# What does this alphaproteobacterial kinase want from a minibinder?

The target is a kinase from Alphaproteobacteria, possibly one domain of a longer protein.

Target sequence: MLIILGGLPGSGKSTIAQALARRIGACYLRADTIEQAITSSAQADGHDVGPAGYIALYRLAADNLRLGQTVIADSVNPIEITRAAFRNVAFETDCKFIEVEVFCSDITTHRHRAGTRSPGIEGRANPTWVQIQERKYEPWSPDLRLDTFLLSVDESVAQVVKLL

Starting binder: QSYIDKEGEERPIPKIDELEEAGNMVTEALRSGALESQIDAVVERIRRHFRAKGLSPYAVDFLGRFARFFLEEYFFELRYRQ

Modelled complex:
Amino acid sequence: MLIILGGLPGSGKSTIAQALARRIGACYLRADTIEQAITSSAQADGHDVGPAGYIALYRLAADNLRLGQTVIADSVNPIEITRAAFRNVAFETDCKFIEVEVFCSDITTHRHRAGTRSPGIEGRANPTWVQIQERKYEPWSPDLRLDTFLLSVDESVAQVVKLL
Amino acid sequence: QSYIDKEGEERPIPKIDELEEAGNMVTEALRSGALESQIDAVVERIRRHFRAKGLSPYAVDFLGRFARFFLEEYFFELRYRQ
């Protein structure tokens, strides 16, 4: 099964994704980890490698799904096209999928979390609150929406487990 | 492989290999100094490439929108690095 996550930076998405991975023994794949590794490469020339990060994530997800693993794909997933590409990974591997959006309904809490995050990419700052607010993020109709203002990490994981 | 689009039509979905190829064209355009004002031209070059390979109009459009997203994200992030 493929668990397709989405949500803006600072929403609590990665915290829930990691807790879920521990709970169910899933293969956890994080776009930011892949992008950080590529950007930190001595061969990087300072250009954005964002397409490569998503492509590596799609291929690694497919590999692990073919091995019978449940995979958690942790990325922002801001537009329908990136979301559809993840659904295609599930189709190519003959696997079920669920889509889970993580958000924080309280703007003050979301802003605070975004401002207190550990840096995600070495040599680059975390996105600013203005960047998060201005980032392209299309409306989504996922199988599950998790409001981290209302739900604890454990409650959020329990809701995902109910859909598995 | 296919999915049902927003109009309810069953569409072939680009393979991971085709997504990778589109992503490589984006990276190459940026490394070659493509400007934000040139995004439409880069996307159309990518569309022509896949059209010439015989992909369906739907797959060509999908790959064009995929490429556009990463081009737009690059210039969005570039504005906030200053």

Everything below is computed, not measured: the structures are models, and each verdict on binding is a prediction read from how favorable a model finds the interface.

## 1. I13V

This mutation trims a loop residue of the binder, and the I13V design is predicted to bind the target about as tightly as the parent sequence, which here is the starting design. I13 rests against the target's N88, and V13 still does. Elsewhere, the binder's Y3 picks up contact with the target's F91. Both side chains are greasy and branched, so losing one carbon probably costs little here. The parent sequence stays as it was.

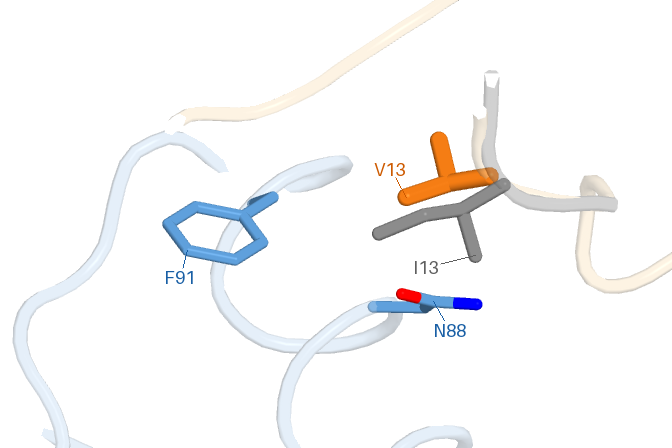
Close-up of I13V with the target's N88 and F91 (old side chain gray, new one orange, target residues blue). Each close-up shows one of several predicted models, with close polar atoms joined by dashes; only those that persist from model to model count as bonds in the text.

## 2. R31M

Position 31 is on the binder's first helix. With R31M, the predicted interface becomes neither stronger nor weaker. That may surprise you, because R31 forms a salt bridge with the target's D45 and lies against its H47, while M31 has no lasting contact with the target at all. A plausible reading is that the salt bridge pays back little more than it costs to pull both charges out of water. The mutation is not carried forward.

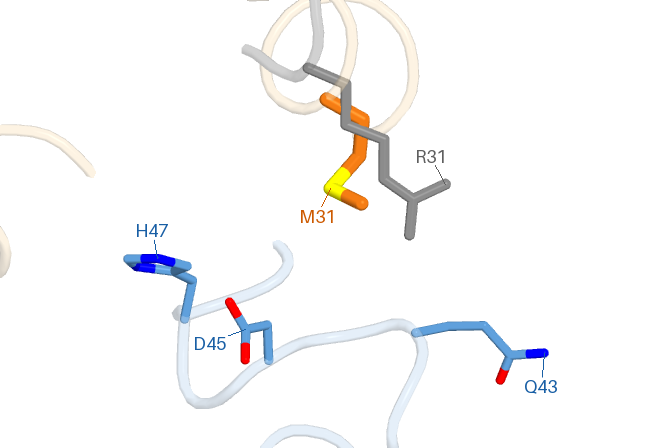
Close-up of R31M with the target's Q43, D45 and H47.

## 3. F69L

F69 sits on the binder's third helix. Following F69L, the binder is expected to bind the target less tightly than the parent sequence. F69 nestles against the target's P78, I79 and T82. L69 keeps P78 and I79 but loses T82. Leucine is still hydrophobic, so the likely problem is size and shape: it is smaller than phenylalanine and has no flat ring to cover this patch. F69 stays.

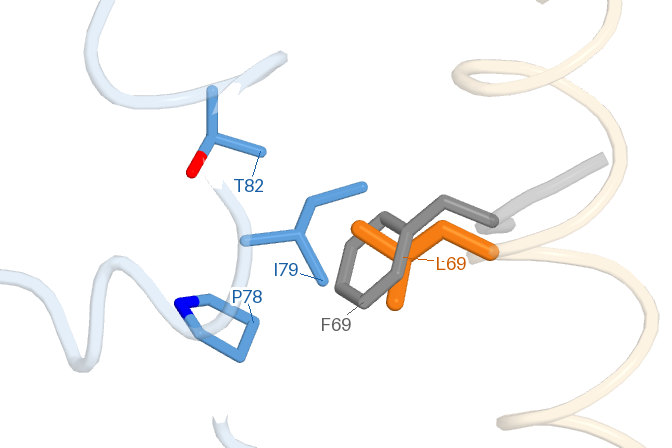
Close-up of F69L with the target's P78, I79 and T82.

## 4. E77K

Here a third-helix residue of the binder flips its charge. The E77K design is predicted to bind about as tightly as the parent sequence. E77 makes a salt bridge with the target's R135; K77 gives that up and makes one with the target's D48 instead. The swap probably comes out even because the target offers both charges within reach of this position, so either sign can find a partner. The parent sequence keeps E77.

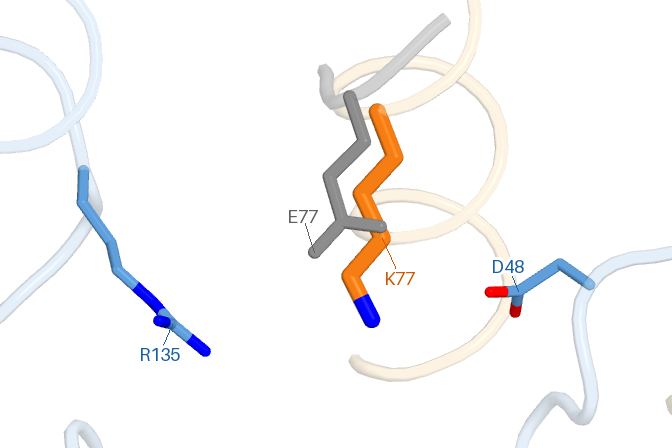
Close-up of E77K with the target's D48 and R135.

## 5. Y80W

Y80 is near the end of the binder's third helix. Under Y80W, the modelled interface is neither stronger nor weaker. Y80 touches the target's V130 and Q131 and hydrogen-bonds to its E134. W80 keeps the first two contacts and loses the hydrogen bond. Tryptophan's larger aromatic surface may make up for the missing bond, though the contacts alone can't prove that. Y80 remains in the parent sequence.

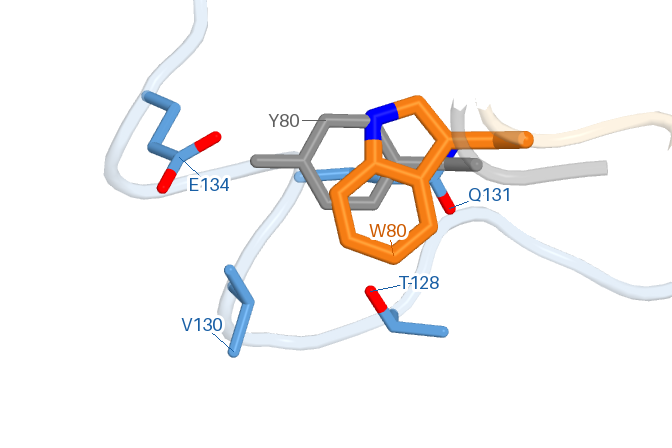
Close-up of Y80W with the target's T128, V130, Q131 and E134.

## 6. I13L

Back to the binder's loop position 13, this time with leucine. Following I13L, the binder is predicted to bind the target as tightly as the parent sequence. L13 holds on to the target's N88 and also reaches F91, while the binder's R31 loses its salt bridge with the target's D45. As with valine at this position, one medium-sized hydrophobic residue seems to do the job of another. The mutation is not kept.

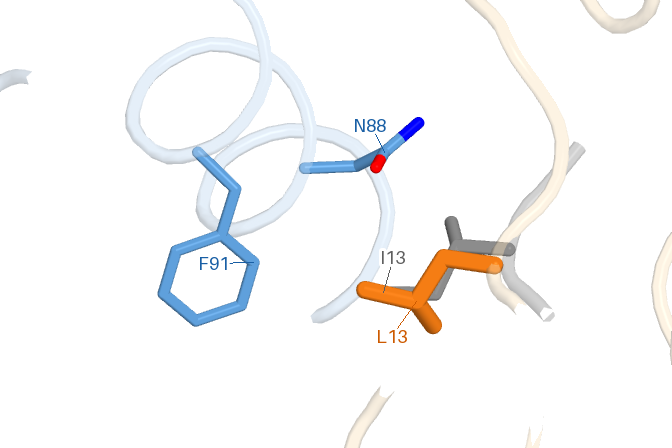
Close-up of I13L with the target's N88 and F91.

## 7. F62M

F62 lies on the binder's third helix. The F62M design is predicted to bind about as tightly as the parent sequence, despite a fair amount of reshuffling. F62 rests against the target's I81 and A84; M62 keeps only I81. Around it, the binder's Y3 gains contact and a hydrogen bond with the target's R87, and L19 moves from Y58 to I81. On the debit side, R31 loses D45 and R65 loses I81. Methionine is flexible and hydrophobic, which probably lets it stand in for the ring here. F62 stays in the parent sequence.

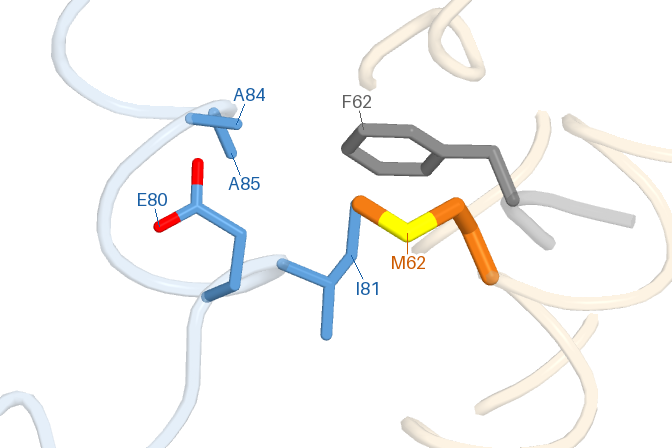
Close-up of F62M with the target's E80, I81, A84 and A85.

## 8. Q1Y/D17R/L19W

Three mutations arrive together: one at the binder's first residue and two on its first helix. With Q1Y/D17R/L19W, the predicted interface becomes much weaker. Y1 still touches the target's F91, as Q1 does. D17 forms a salt bridge with the target's R59, whereas R17 hardly makes contact with it. W19 leaves Y58 for the target's I81 and A85. The binder's T27 gains a hydrogen bond to the backbone of V49, but R31 loses D45, F62 loses A84 and F76 loses R135. Setting arginine near arginine is the obvious suspect, since like charges repel, but nothing here separates it from the other two mutations. None is carried forward.

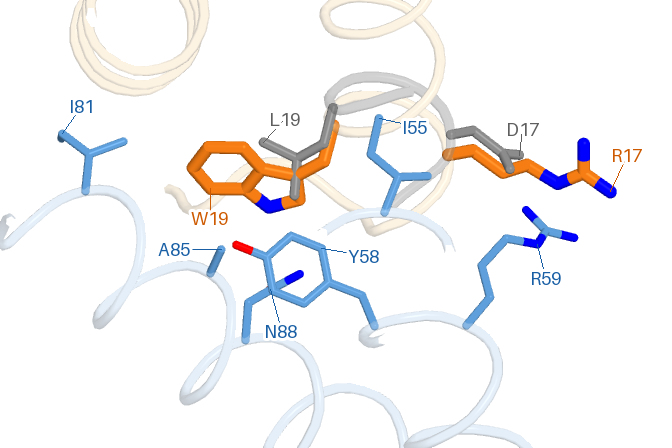
Close-up of L19W and D17R with the target's I55, Y58, R59, I81, A85 and N88.

## 9. F76N

This mutation puts a small polar residue on the binder's third helix. Following F76N, the binder is expected to bind the target as tightly as the parent sequence. F76 lies against the target's Q131, E134 and R135, and N76 keeps none of those contacts. Those neighbors are all polar or charged, so a greasy ring may gain little by covering them. F76 stays all the same.

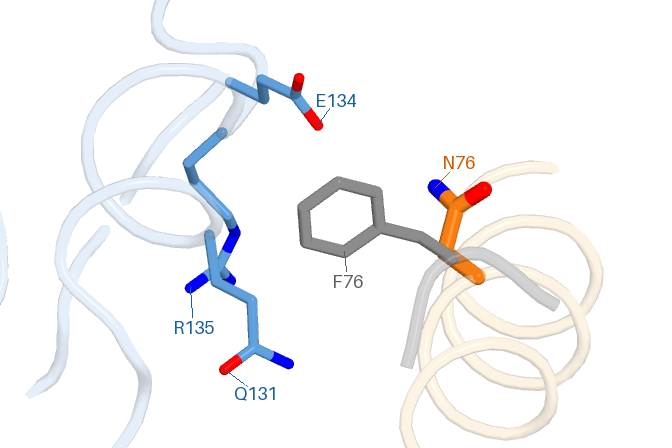
Close-up of F76N with the target's Q131, E134 and R135.

## 10. R65K

Arginine becomes lysine on the binder's third helix, keeping its positive charge. The R65K design is predicted to bind the target more tightly than the parent sequence. The direct contact doesn't change: R65 and K65 both lie against the target's I81. The one visible gain is next door, where the binder's F62 now also touches the target's A85. That is thin evidence for a cause, so I'd treat the result as only partly explained. R65K joins the parent sequence.

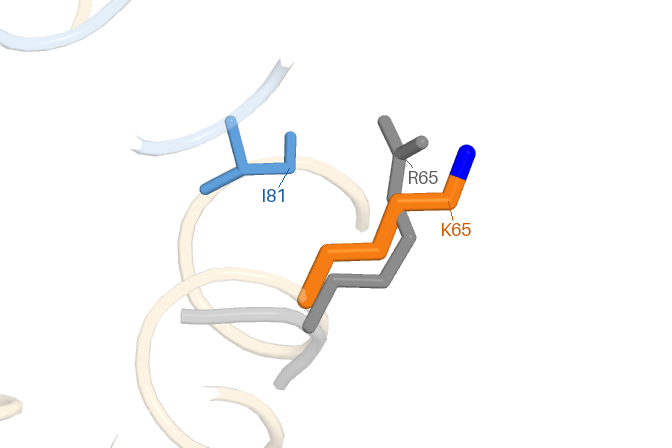
Close-up of R65K with the target's I81.

## 11. L55F

L55 is in a loop of the binder, away from the target. Under L55F, now on top of R65K, the modelled interface becomes stronger. Neither L55 nor F55 has a lasting contact with the target, so any effect has to be indirect. The binder's K15 gains the target's E92 and F62 gains N88, while F66 loses I81 and Y74 loses its hydrogen bond to H47. The contacts don't really account for the improvement. L55F is carried forward too.

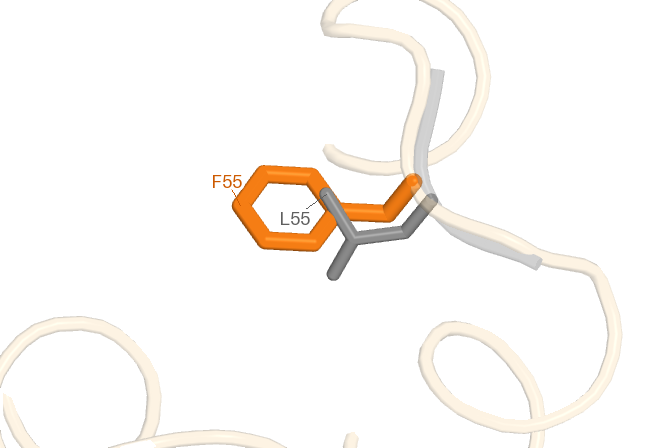
Close-up of L55F, with no target residue near enough to be drawn.

## 12. F70V

F70 is on the binder's third helix. Following F70V, the binder is predicted to bind the target less tightly than the parent sequence. F70 sits against the target's G50, P51 and Y54; V70 keeps G50 and P51 but can't hold Y54. The binder's F69 picks up Y54 and F66 picks up I81, yet V26 loses P51, F62 loses N88 and F66 loses I55. Valine is probably just too small to fill the space of a phenylalanine ring. F70 stays.

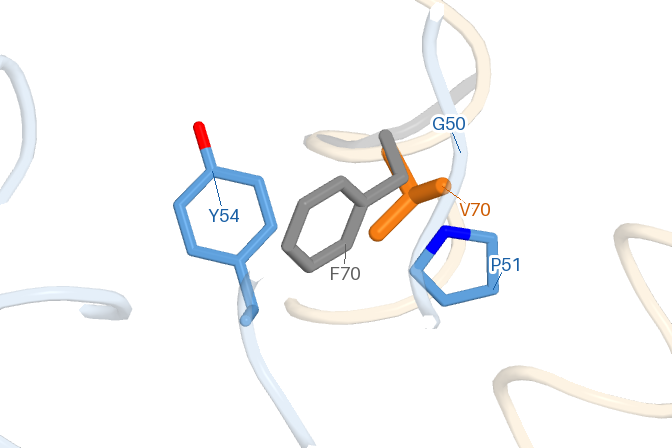
Close-up of F70V with the target's G50, P51 and Y54.

## 13. P14H/V26W/F62M

One loop mutation is combined with one on each of two helices. The P14H/V26W/F62M design is predicted to bind far less tightly than the parent sequence, and the binder shifts its position on the target. H14 keeps the backbone hydrogen bond to the target's N88 and adds I81. W26 holds P51 and adds V49 and G50. M62 keeps I81 and gains E80, but loses A84, A85 and N88. The binder's I16 loses both its contact and its backbone hydrogen bond with E92. One possibility is that bulky W26 doesn't fit without moving the binder; F62M alone looks neutral in the starting design, but the trio can't be untangled. The parent sequence is unchanged.

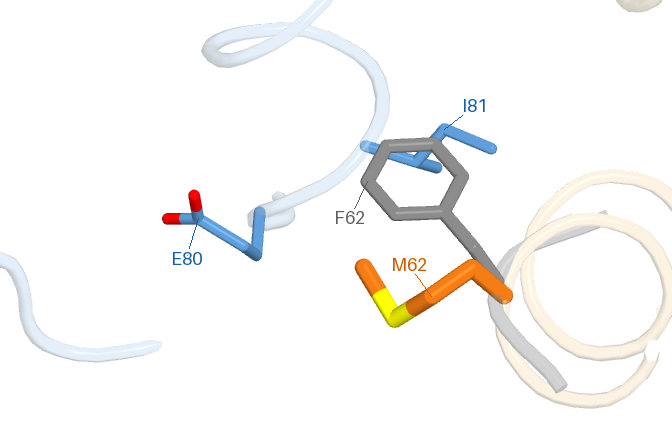
Close-up of F62M, the old binder laid onto the new pose, with the target's E80 and I81.

## 14. I16M/L19I/F76E

Two mutations fall on the binder's first helix and one on its third. With I16M/L19I/F76E, the predicted interface becomes weaker. M16 keeps all of I16's contacts, including the backbone hydrogen bond to the target's E92, and adds A62. I19 keeps Y58 and adds A85. E76, by contrast, loses Q131 and R135 and only grazes E134. The binder's F66 also trades I55 and Y58 for P51 and I81. A negative charge beside the target's E134 is a reasonable suspect, especially as uncharged N76 is tolerated, but the blame isn't isolated. All three mutations are dropped.

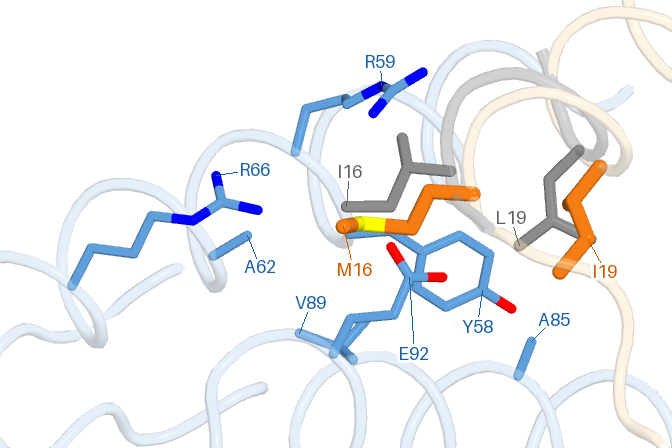
Close-up of I16M and L19I with the target's Y58, R59, A62, A85, V89 and E92.

## 15. Q1M/I13Y/P14V

All three mutations are in the binder's leading segment. Following Q1M/I13Y/P14V, the binder is predicted to bind the target about as tightly as the parent sequence. Residue 1 has no lasting contact in this parent, either as Q or as M. Y13 keeps the target's N88 and F91 and adds E92. V14 preserves the hydrogen bond to N88, which makes sense because the binder's backbone supplies it, not the side chain. The parent sequence stands.

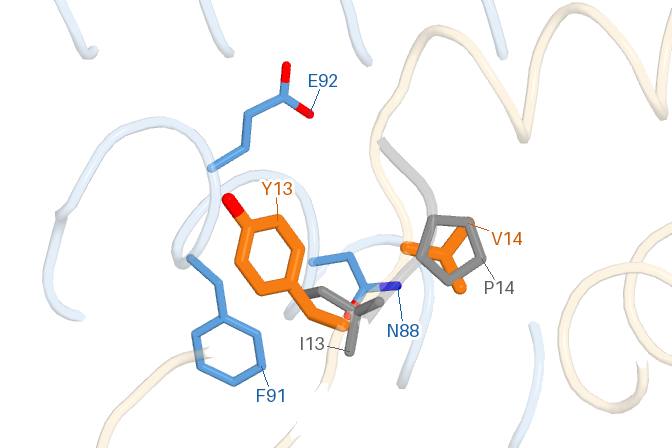
Close-up of I13Y and P14V with the target's N88, F91 and E92.

## 16. I13V/E20K/F62Q

This set touches the binder's loop, first helix and third helix. The I13V/E20K/F62Q design is predicted to bind far less tightly than the parent sequence, and again the binder shifts on the target. V13 keeps N88, swapping F91 for I81 and A84. K20 still touches I55 but loses the salt bridge with the target's R59. Q62 keeps only a faint contact with I81, losing A84, A85 and N88. The backbone hydrogen bond from P14 to N88 goes as well. Lysine facing R59 and a polar side chain among alanines and isoleucine both look unfavorable, though their shares can't be split. Nothing is carried forward.

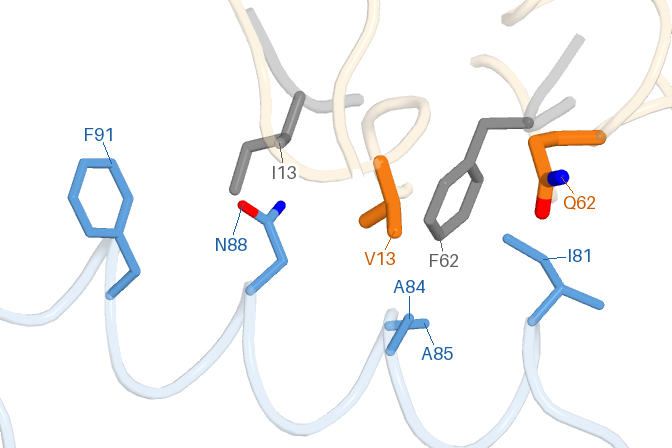
Close-up of I13V and F62Q with the target's I81, A84, A85, N88 and F91.

## 17. I13V/P14I/F66Y

Two loop mutations join one on the binder's third helix. Under I13V/P14I/F66Y, the modelled interface becomes stronger. V13 keeps the target's F91 and trades N88 for E92. I14 keeps the backbone hydrogen bond to N88 and adds side-chain contact with it. Y66 loses I55 but still touches Y58 and A85, and now hydrogen-bonds to Y58. The binder's Q1 also gains a hydrogen bond to the backbone of F91, while F62 loses A85 and N88. Tyrosine keeps the aromatic ring and adds a polar group, so F66Y may well help, but the credit belongs to the set. All three join the parent sequence.

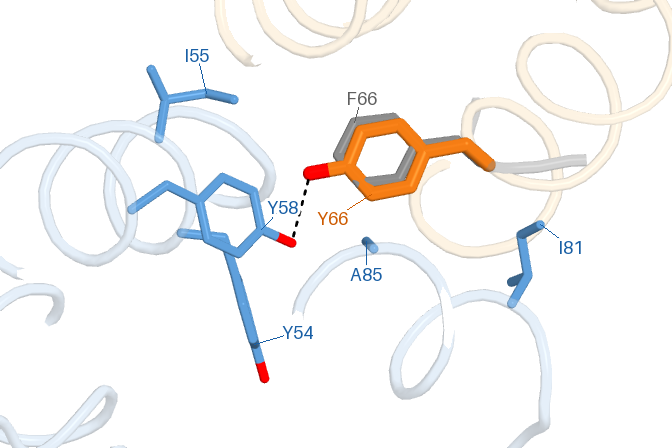
Close-up of F66Y with the target's Y54, I55, Y58, I81 and A85.

## 18. I14V

The new loop residue is trimmed by one carbon. Following I14V, the binder is expected to bind the target as tightly as the parent sequence. V14 keeps the backbone hydrogen bond to the target's N88 but loses the side-chain contact. The binder's V13 and F62 both pick up N88, and F62 regains A85, which may offset the loss. I14 stays.

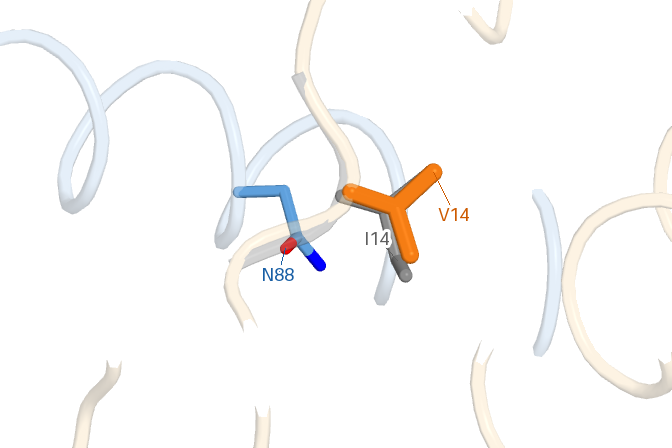
Close-up of I14V with the target's N88.

The overall best is therefore the starting design plus I13V/P14I/L55F/R65K/F66Y. It is predicted to bind far more tightly than the starting design, and the model is confident in its interface.

Final binder: QSYIDKEGEERPVIKIDELEEAGNMVTEALRSGALESQIDAVVERIRRHFRAKGFSPYAVDFLGKYARFFLEEYFFELRYRQ

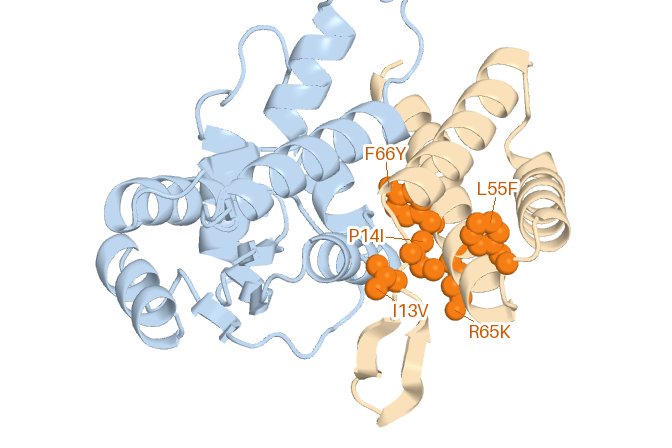
The whole final complex, target pale blue and binder pale orange, with the side chains that differ from the starting design as orange spheres.

## What this target wants from a binder

The predictions favor a third helix that presents aromatic rings to the target. F69 (against P78, I79 and T82) and F70 (against G50, P51 and Y54) are the clearest cases: each weakens when cut to a smaller aliphatic residue. Position 66 also suits an aromatic, with tyrosine a good candidate given Y58, though F66Y was only tried in company. Position 62 wants something hydrophobic; methionine passes alone, while glutamine appears only in a set that fails badly. Lysine is favored at 65, and phenylalanine at 55, for reasons the contacts leave open.

On the first helix, keep acids at 17 and 20 facing the target's R59. Both designs that put a positive charge there do much worse, though always alongside other mutations. Be wary of tryptophan at 19 or 26 for the same qualified reason.

The loop is more forgiving. Position 13 accepts several hydrophobic residues, and 14 works with proline, valine or isoleucine, while its backbone bonds to N88. Positions 31, 76, 77 and 80 each tolerate the single swap tried, so they look like poor places to expect big gains. Still, I'd avoid an acid at 76, close to the target's E134.